# Mutating an antibody Fv against a tail fiber assembly protein

The target is a tail fiber assembly protein from Enterobacteriaceae, or possibly one domain of it. The site is mostly helical and mixes hydrophobic side chains with charged ones.

Target sequence: MFKDGAVIKRIYTADEQQQQAESQKAALLSEAESVIQPLERAVRLNMATDEERSRLEAWERYSVLVSRVDPGKS

Starting antibody Fv: VH: QVQLVQSGAEVKKPGASVKVSCKASGYIFIAYAINWMRQAPGQGLEWMGWILLILDETKYADKFQGRVTFTLDTSISTAYMELSRLRSDDTAVYYCARQRLPRLNLDYWGQGTLVTVSS VL: DVVMTQSPLSLPVTLGQPASISCRSSQSLVSSFGNTFLHWYLQKPGQSPQLLIYKASNRFSGVPDRFSGSGSGTDFTLKISRVEAEDVGVYYCMQSYQEPLTFGQGTKLEIK

The two are predicted to dock like this:
Amino acid sequence: MFKDGAVIKRIYTADEQQQQAESQKAALLSEAESVIQPLERAVRLNMATDEERSRLEAWERYSVLVSRVDPGKS
Amino acid sequence: QVQLVQSGAEVKKPGASVKVSCKASGYIFIAYAINWMRQAPGQGLEWMGWILLILDETKYADKFQGRVTFTLDTSISTAYMELSRLRSDDTAVYYCARQRLPRLNLDYWGQGTLVTVSS
Amino acid sequence: DVVMTQSPLSLPVTLGQPASISCRSSQSLVSSFGNTFLHWYLQKPGQSPQLLIYKASNRFSGVPDRFSGSGSGTDFTLKISRVEAEDVGVYYCMQSYQEPLTFGQGTKLEIK
Repeated sequence: MFKDGAVIKRIYTADEQQQQAESQKAALLSEAESVIQPLERAVRLNMATDEERSRLEAWERYSVLVSRVDPGKS
Repeated sequence: QVQLVQSGAEVKKPGASVKVSCKASGYIFIAYAINWMRQAPGQGLEWMGWILLILDETKYADKFQGRVTFTLDTSISTAYMELSRLRSDDTAVYYCARQRLPRLNLDYWGQGTLVTVSS
Repeated sequence: DVVMTQSPLSLPVTLGQPASISCRSSQSLVSSFGNTFLHWYLQKPGQSPQLLIYKASNRFSGVPDRFSGSGSGTDFTLKISRVEAEDVGVYYCMQSYQEPLTFGQGTKLEIK
């Protein structure tokens, strides 16, 4: 982020902070899905390496746990 | 709005330990890894490792294994790095940074904490 | 460890002129699914590093479009189309393909 240019200092209300957190959660889940889908195909087709299988499990676990986060609490 | 604020500068003697804090705000703390780097005066950046609470995972760079410990306090959204058995070549600015998803970029950095180790 | 080698290490540039910084990795940074784990940072004098470019060519939020990144595999380039006074600092490439995360030595950009 550059100091001289496009940076605008924002002060956010509690409601705006909650919406930002909910949007962040949705974006994290969407990005996790984009990683999971090709790994799932590789595993399903028996084309995955051991590392790819481990990565898939880690990302699936990440996705499940993120889906359970309550953005209003943290 | 994402912000990482680190604790203040420290002066230590060889053999002591230092614990640097990194308070996070503006994002879902447990869903991102916190990485620690250091930069000796006039030198480049050196990665020390990361901690990611949601997966209950911690990694330390081999160079620091056995001397460094990363911890978190989620109640105050704060990460800690403790480095023990300090020596003069540990003098550096220590940075925390947020990592977008495991193994991606380090998008937001703390302001740095100068640790000076001198006898 | 993946070794990241930058050139040049010192880059004096006339205000308003283009600048180009090279970064080379000791191994490919491209995953089997096509992602490139090479990122560029600027550390302005007295400040912490800030992300400029991620995954070789994507500008981070708020980064002016005069900054661009290119390259693949092991050879990467950061370009500044028209250097401004605020661009002074040390530029680092960093790989996140495998641990340990490693940085280039840095390129110090100065206005001459």

All structures here are modeled, so every effect on binding is a prediction and not a measurement. Binder residues carry the prefix H: (heavy chain) or L: (light chain), and target residues have none. Numbering runs sequentially along each chain and follows no antibody scheme.

At the start, CDR-H1 meets the target at Q24, K25, L28 and Y62, while CDR-H2 covers R61, Y62, L65 and V66. CDR-H3 rests on W59 and Y62, forms a salt bridge from H:R100 to E31, and places H:R103 near the like-charged R55. CDR-L1 reaches P38, L39, A42 and E52, and the light-chain framework lies against F2. Each step mutates the best design so far, called the incumbent.

Step 1. H:A31Y puts a large aromatic ring in CDR-H1, replacing an alanine whose backbone hydrogen-bonds to Y62. Predicted affinity decreases, and the starting design stays. The variant has no reliable pose, so its contacts are unknown, but tyrosine may be too bulky where the backbone comes this close to the target.

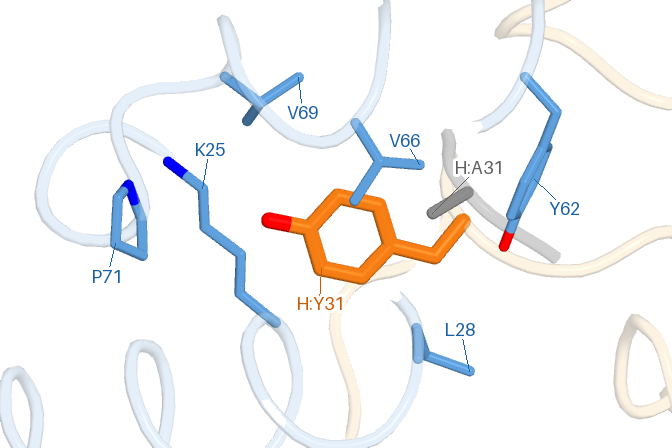
H:A31Y near target K25, L28, Y62, V66, V69 and P71, with the old side chain gray, the new one orange and target residues blue. Throughout, dashed lines are the polar contacts of just the one model drawn; the description keeps to bonds found in a majority of the models.

Step 2. In CDR-L1, L:S32N changes a serine that hydrogen-bonds to E52. Predicted affinity rises, and this variant becomes the incumbent. Asparagine keeps the hydrogen bond and also packs against E52. Its somewhat larger amide side chain probably fills space that serine leaves open, while still offering a donor to the carboxylate.

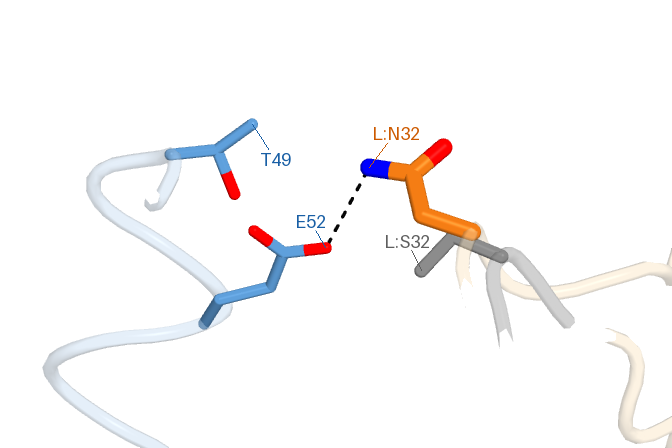
L:S32N beside target T49 and E52.

Step 3. H:R100P replaces a CDR-H3 arginine that lies against L28 and E31 and forms a salt bridge with the latter, while L:N32S restores serine opposite E52. Predicted affinity falls, and neither mutation is kept. Proline makes no lasting target contact, and serine retains only its hydrogen bond. H:P102 now packs against E31 and H:R103 takes over the salt bridge, without making up the loss. Serine is already the less favored residue at L:32, so the proline's own cost is unclear.

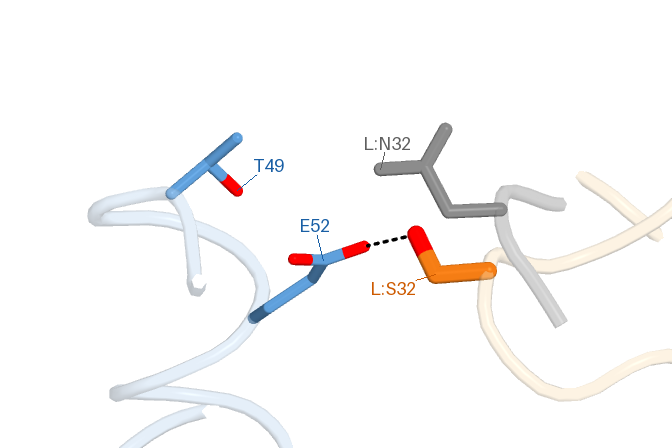
L:N32S with target T49 and E52.

Step 4. L:N32K places a positive charge where asparagine touches and hydrogen-bonds to E52. The result is a decrease in predicted affinity, so asparagine stays. Lysine packs against E52, forms a salt bridge with it and hydrogen-bonds to the backbone of M47. These contacts do not explain the loss, though ordering and desolvating a long, charged side chain may cost more than they return.

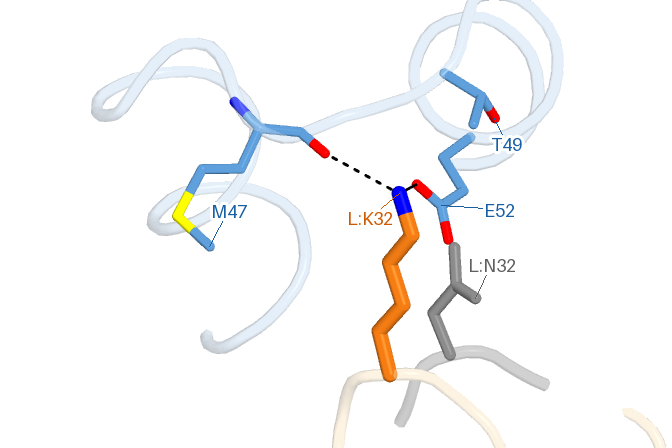
L:N32K among target M47, T49 and E52.

Step 5. Two CDR-H1 mutations come together: H:Y27H, at a tyrosine that grazes Q24 and S74, and H:I30L, at an isoleucine that grazes V69. Predicted affinity decreases, and the pair is dropped. Histidine still brushes Q24, and leucine lightly touches V69 and S74. Such marginal contacts reveal neither the cause nor which mutation is responsible.

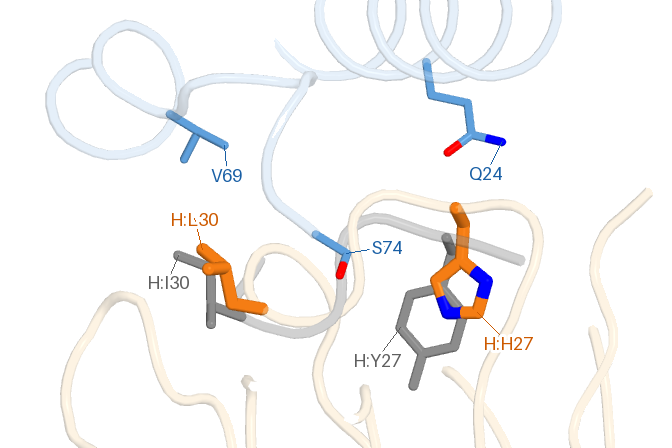
H:Y27H and H:I30L with target Q24, V69 and S74.

Step 6. H:L104M in CDR-H3 is paired with L:F37V in CDR-L1. The old residues only just reach E31 and R55, respectively. Predicted affinity is about unchanged, and the incumbent stays. Neither new side chain holds a target contact, although H:L101 gains packing against E31. Both positions appear peripheral, unless their effects cancel.

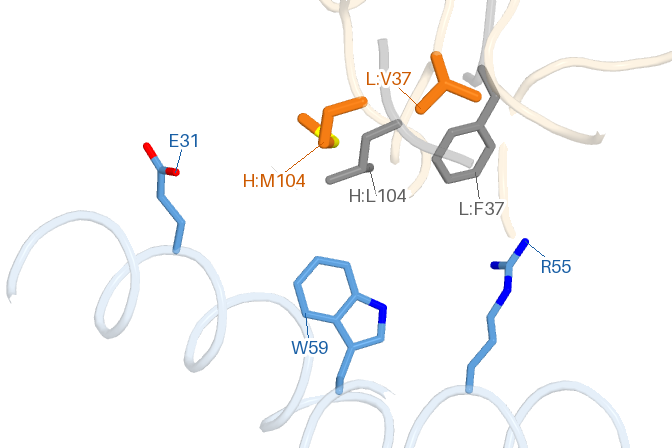
H:L104M and L:F37V with target E31, R55 and W59.

Step 7. H:A31M gives a long, flexible side chain to the position whose backbone bonds to Y62. Predicted affinity falls, and alanine is retained. Methionine preserves that bond and adds packing against L28, V66 and V69, but H:I28 loses its packing against Q24 and K25. The added bulk seems to win contacts at a neighbor's expense, which is why it pays to inspect the whole loop.

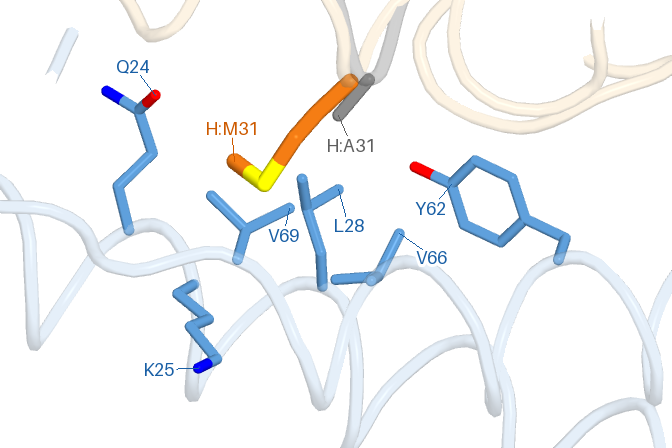
H:A31M amid target Q24, K25, L28, Y62, V66 and V69.

Step 8. In CDR-H2, H:I54M replaces an isoleucine nestled against Y62, L65 and V66. Predicted affinity falls sharply, and the mutation is discarded. The variant cannot be placed on the target with confidence. Since both residues are hydrophobic, this patch probably depends on shape, favoring compact, branched isoleucine over a longer and more mobile chain.

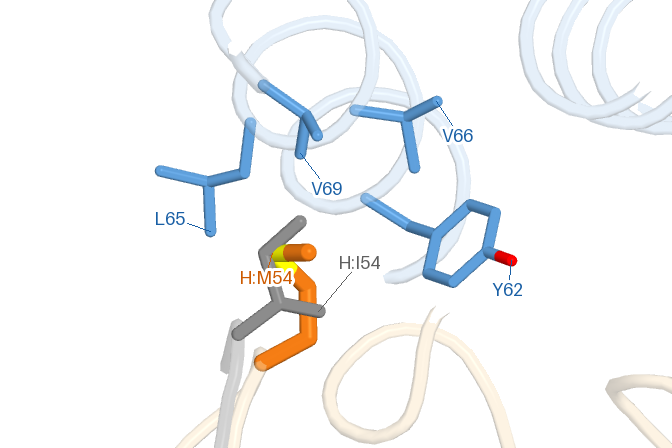
H:I54M with target Y62, L65, V66 and V69.

Step 9. L:F33R exchanges the CDR-L1 phenylalanine resting on P38 and L39 for arginine. Predicted affinity decreases, leaving the incumbent in place. Arginine keeps the P38 contact but loses L39, while elsewhere H:L101 gains packing against E31 and H:P102 against Y62. A charged group is likely a poor substitute for an aromatic ring on this nonpolar surface.

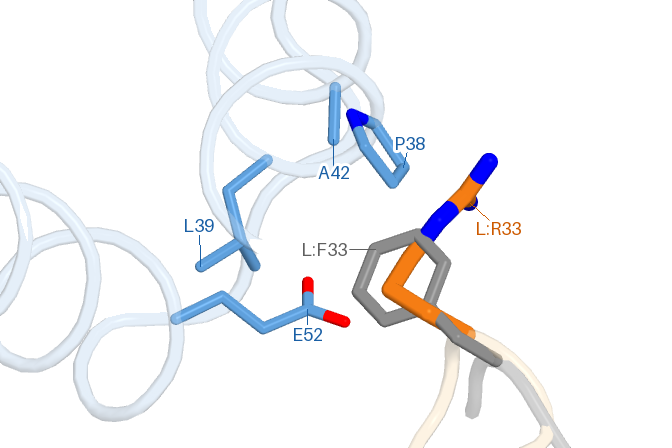
L:F33R near target P38, L39, A42 and E52.

Step 10. H:Y27H now comes alone, at the tyrosine that skims Q24 and S74. Predicted affinity holds roughly steady, and the mutation is not carried forward. Histidine makes only a glancing contact with S74. This suggests that the loss in step 5 comes from H:I30L, either by itself or in combination with the histidine.

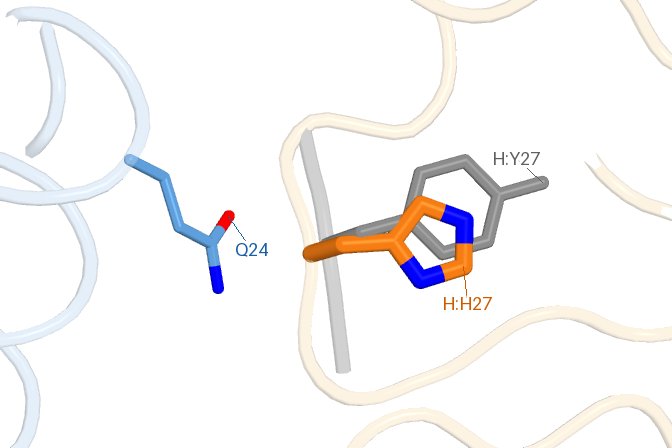
H:Y27H beside target Q24.

Step 11. H:L55H alters a CDR-H2 leucine that packs against R61 and Y62 and makes a backbone hydrogen bond to R61. A large decrease in predicted affinity follows, so leucine stays. No trustworthy pose emerges. Leucine plausibly fits the tyrosine ring and the nonpolar stem of the arginine better than a flat, polar imidazole does.

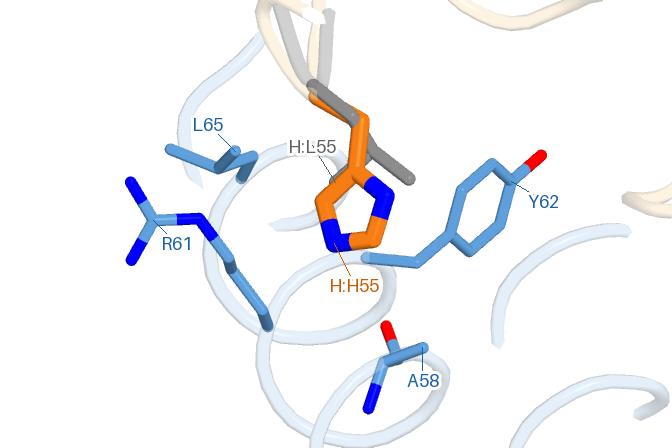
H:L55H with target A58, R61, Y62 and L65.

Step 12. H:L55D puts an acid in place of the same leucine on R61 and Y62, and L:F37L changes the phenylalanine that brushes R55. Predicted affinity falls steeply, and both are dropped. The pose is uncertain, so there is no evidence of a salt bridge from aspartate to R61. Step 11 makes the loss of leucine the likelier cause, but the two mutations are not separated here.

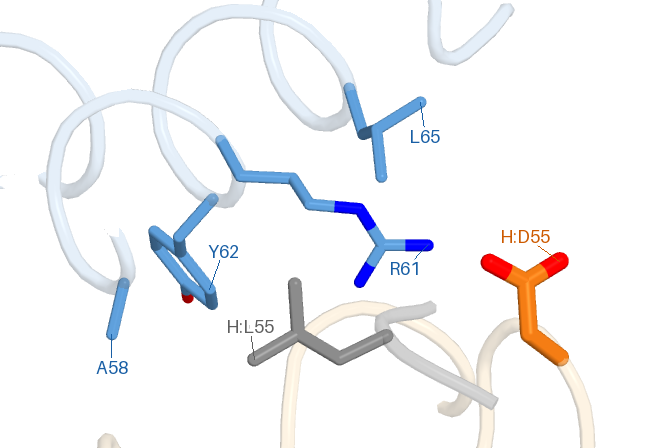
H:L55D, with the variant laid onto the earlier design's pose, near target A58, R61, Y62 and L65.

Step 13. In CDR-H1, H:I28N replaces an isoleucine that lies against Q24 and K25 and makes a backbone hydrogen bond to Q24. Predicted affinity decreases greatly, and the incumbent stands. Modeling yields no dependable complex. Asparagine is similar in size but polar, and it probably cannot reproduce the packing against the carbon portions of those two side chains.

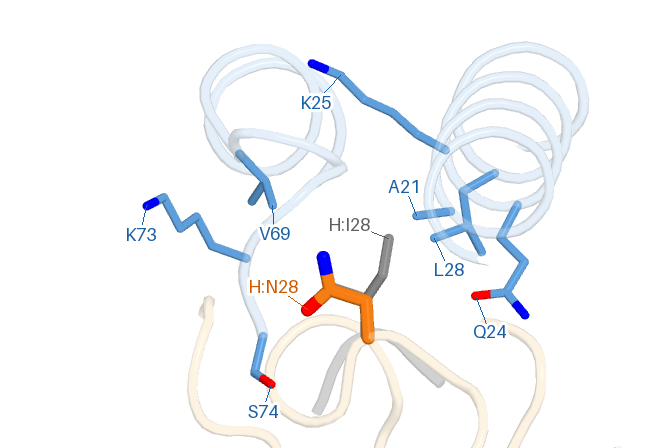
H:I28N among target A21, Q24, K25, L28, V69, K73 and S74.

Step 14. H:L55R brings a long, positive side chain to the leucine's place against R61 and Y62. Predicted affinity falls far below the incumbent's, and the variant is set aside with its pose unresolved. Repulsion from R61 could contribute. However, the histidine and aspartate variants also fare badly, so the simplest shared explanation is the loss of leucine's hydrophobic fit.

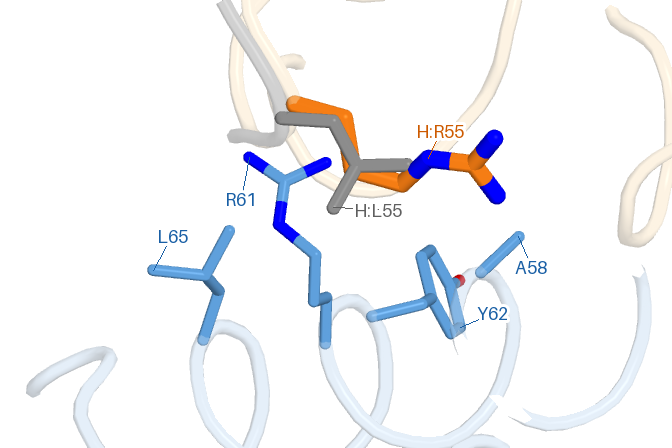
H:L55R alongside target A58, R61, Y62 and L65.

Step 15. H:I28V trims one carbon from the isoleucine that contacts Q24 and K25. Predicted affinity decreases sharply, so isoleucine remains. There is no reliable pose to inspect. Valine is also hydrophobic and branched, so this result, read with step 13, suggests that the position needs isoleucine's full reach and shape.

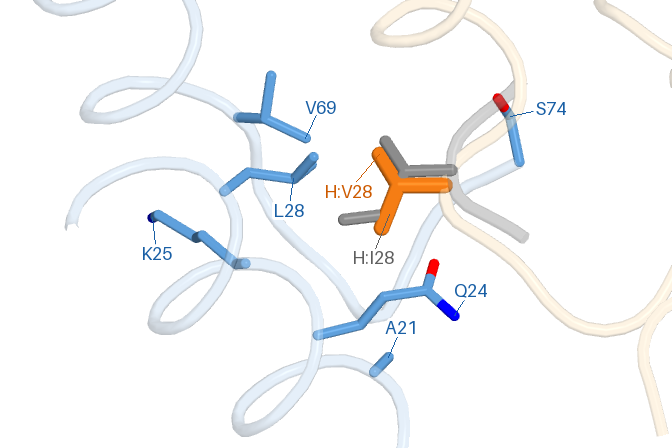
H:I28V with target A21, Q24, K25, L28, V69 and S74.

Step 16. H:P102A removes a CDR-H3 proline that touches W59 in the starting design but has no stable target contact in the incumbent. Predicted affinity increases, and the mutation joins L:S32N in the new incumbent. Alanine packs against E31, and H:R103 gains a salt bridge to the same glutamate. Removing the proline ring may free the loop to settle around E31. The H:R103 bridge also appears in step 3, but here H:R100 is still present.

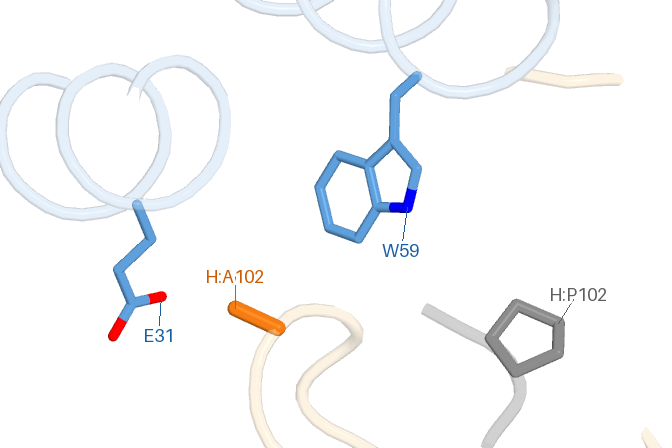
H:P102A, with the old binder laid onto the new pose, beside target E31 and W59.

Step 17. H:L53A in CDR-H2 and L:S31D in CDR-L1 change two residues that make no consistent contact with the target. Predicted affinity rises, and both are carried forward. Alanine likewise stays clear of the target, while aspartate just reaches R55. Charge attraction may help, as may a smaller side chain within CDR-H2, but the contacts are too slight to settle this and neither mutation is tested alone.

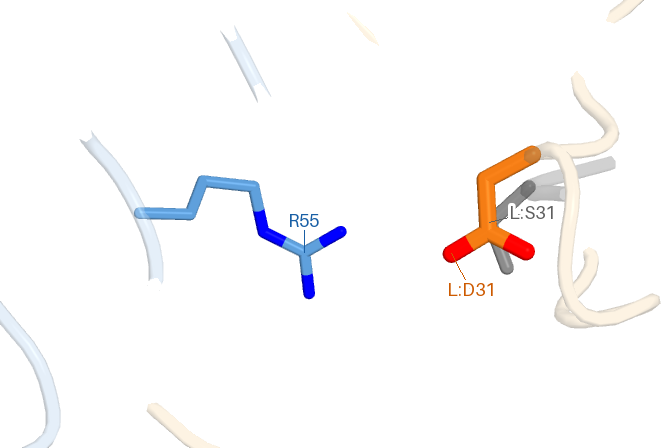
L:S31D near target R55.

Step 18. H:A31E introduces a negative charge at the alanine whose backbone bonds to Y62. Predicted affinity falls by a wide margin, and the incumbent is kept. The variant's placement is uncertain. Tyrosine and methionine also lose here, so limited room is the likely common cause, perhaps compounded by putting a charge near the hydrophobic L28, V66 and V69.

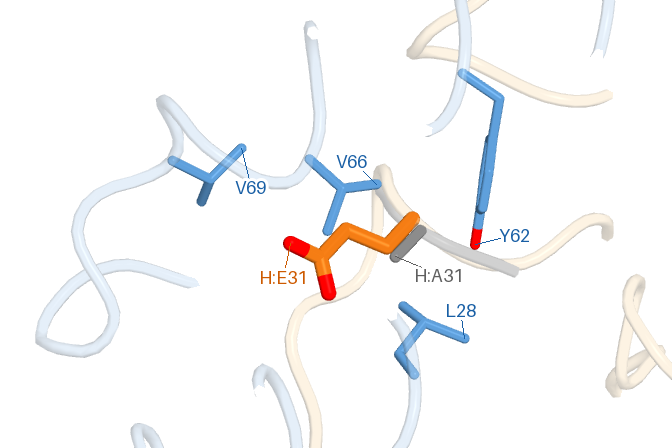
H:A31E amid target L28, Y62, V66 and V69.

The best design in the series is the incumbent from step 17, which carries H:L53A, H:P102A, L:S31D and L:S32N. Its predicted affinity is far higher than that of the start, and its interface is modeled with confidence.

Final sequence: VH: QVQLVQSGAEVKKPGASVKVSCKASGYIFIAYAINWMRQAPGQGLEWMGWILAILDETKYADKFQGRVTFTLDTSISTAYMELSRLRSDDTAVYYCARQRLARLNLDYWGQGTLVTVSS VL: DVVMTQSPLSLPVTLGQPASISCRSSQSLVDNFGNTFLHWYLQKPGQSPQLLIYKASNRFSGVPDRFSGSGSGTDFTLKISRVEAEDVGVYYCMQSYQEPLTFGQGTKLEIK

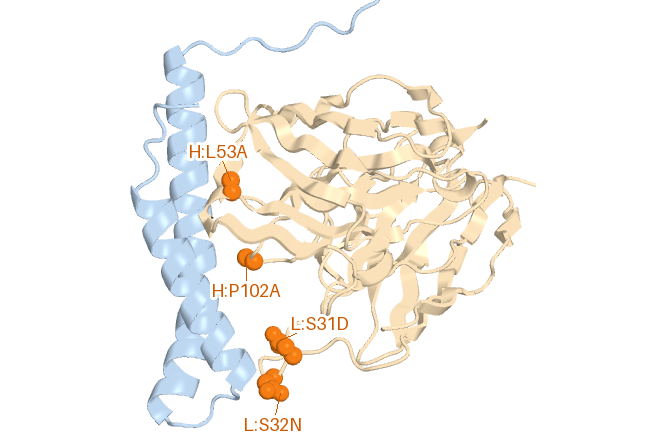
The whole final complex, with the target pale blue, the binder pale orange and the side chains that differ from the start as orange spheres.

Against this target, the predictions favor closely fitted hydrophobic side chains from the heavy chain. H:I28 sits on Q24 and K25, H:I54 on Y62, L65 and V66, and H:L55 on R61 and Y62. Every variant that replaces one of these has a much lower predicted affinity. H:A31 does best left small, with its backbone bonded to Y62. H:Y32 on L28 and H:L101 on W59 and Y62 complete this surface, although no step tests them.

Around that core, the models favor two arginines, H:R100 and H:R103, paired with E31, and alanine over proline at H:102. From the light chain they favor a neutral amide at L:32 facing E52 and an aromatic ring at L:33 on P38 and L39. Aspartate at L:31 and alanine at H:53 are supported only as a pair.

The predictions argue against extra bulk at H:31, positive charge at L:32 or L:33, and polar residues at H:28 or H:55. They also caution against assuming that a conservative swap such as H:I28V or H:I54M is safe, or that a side chain with more contacts makes a better design.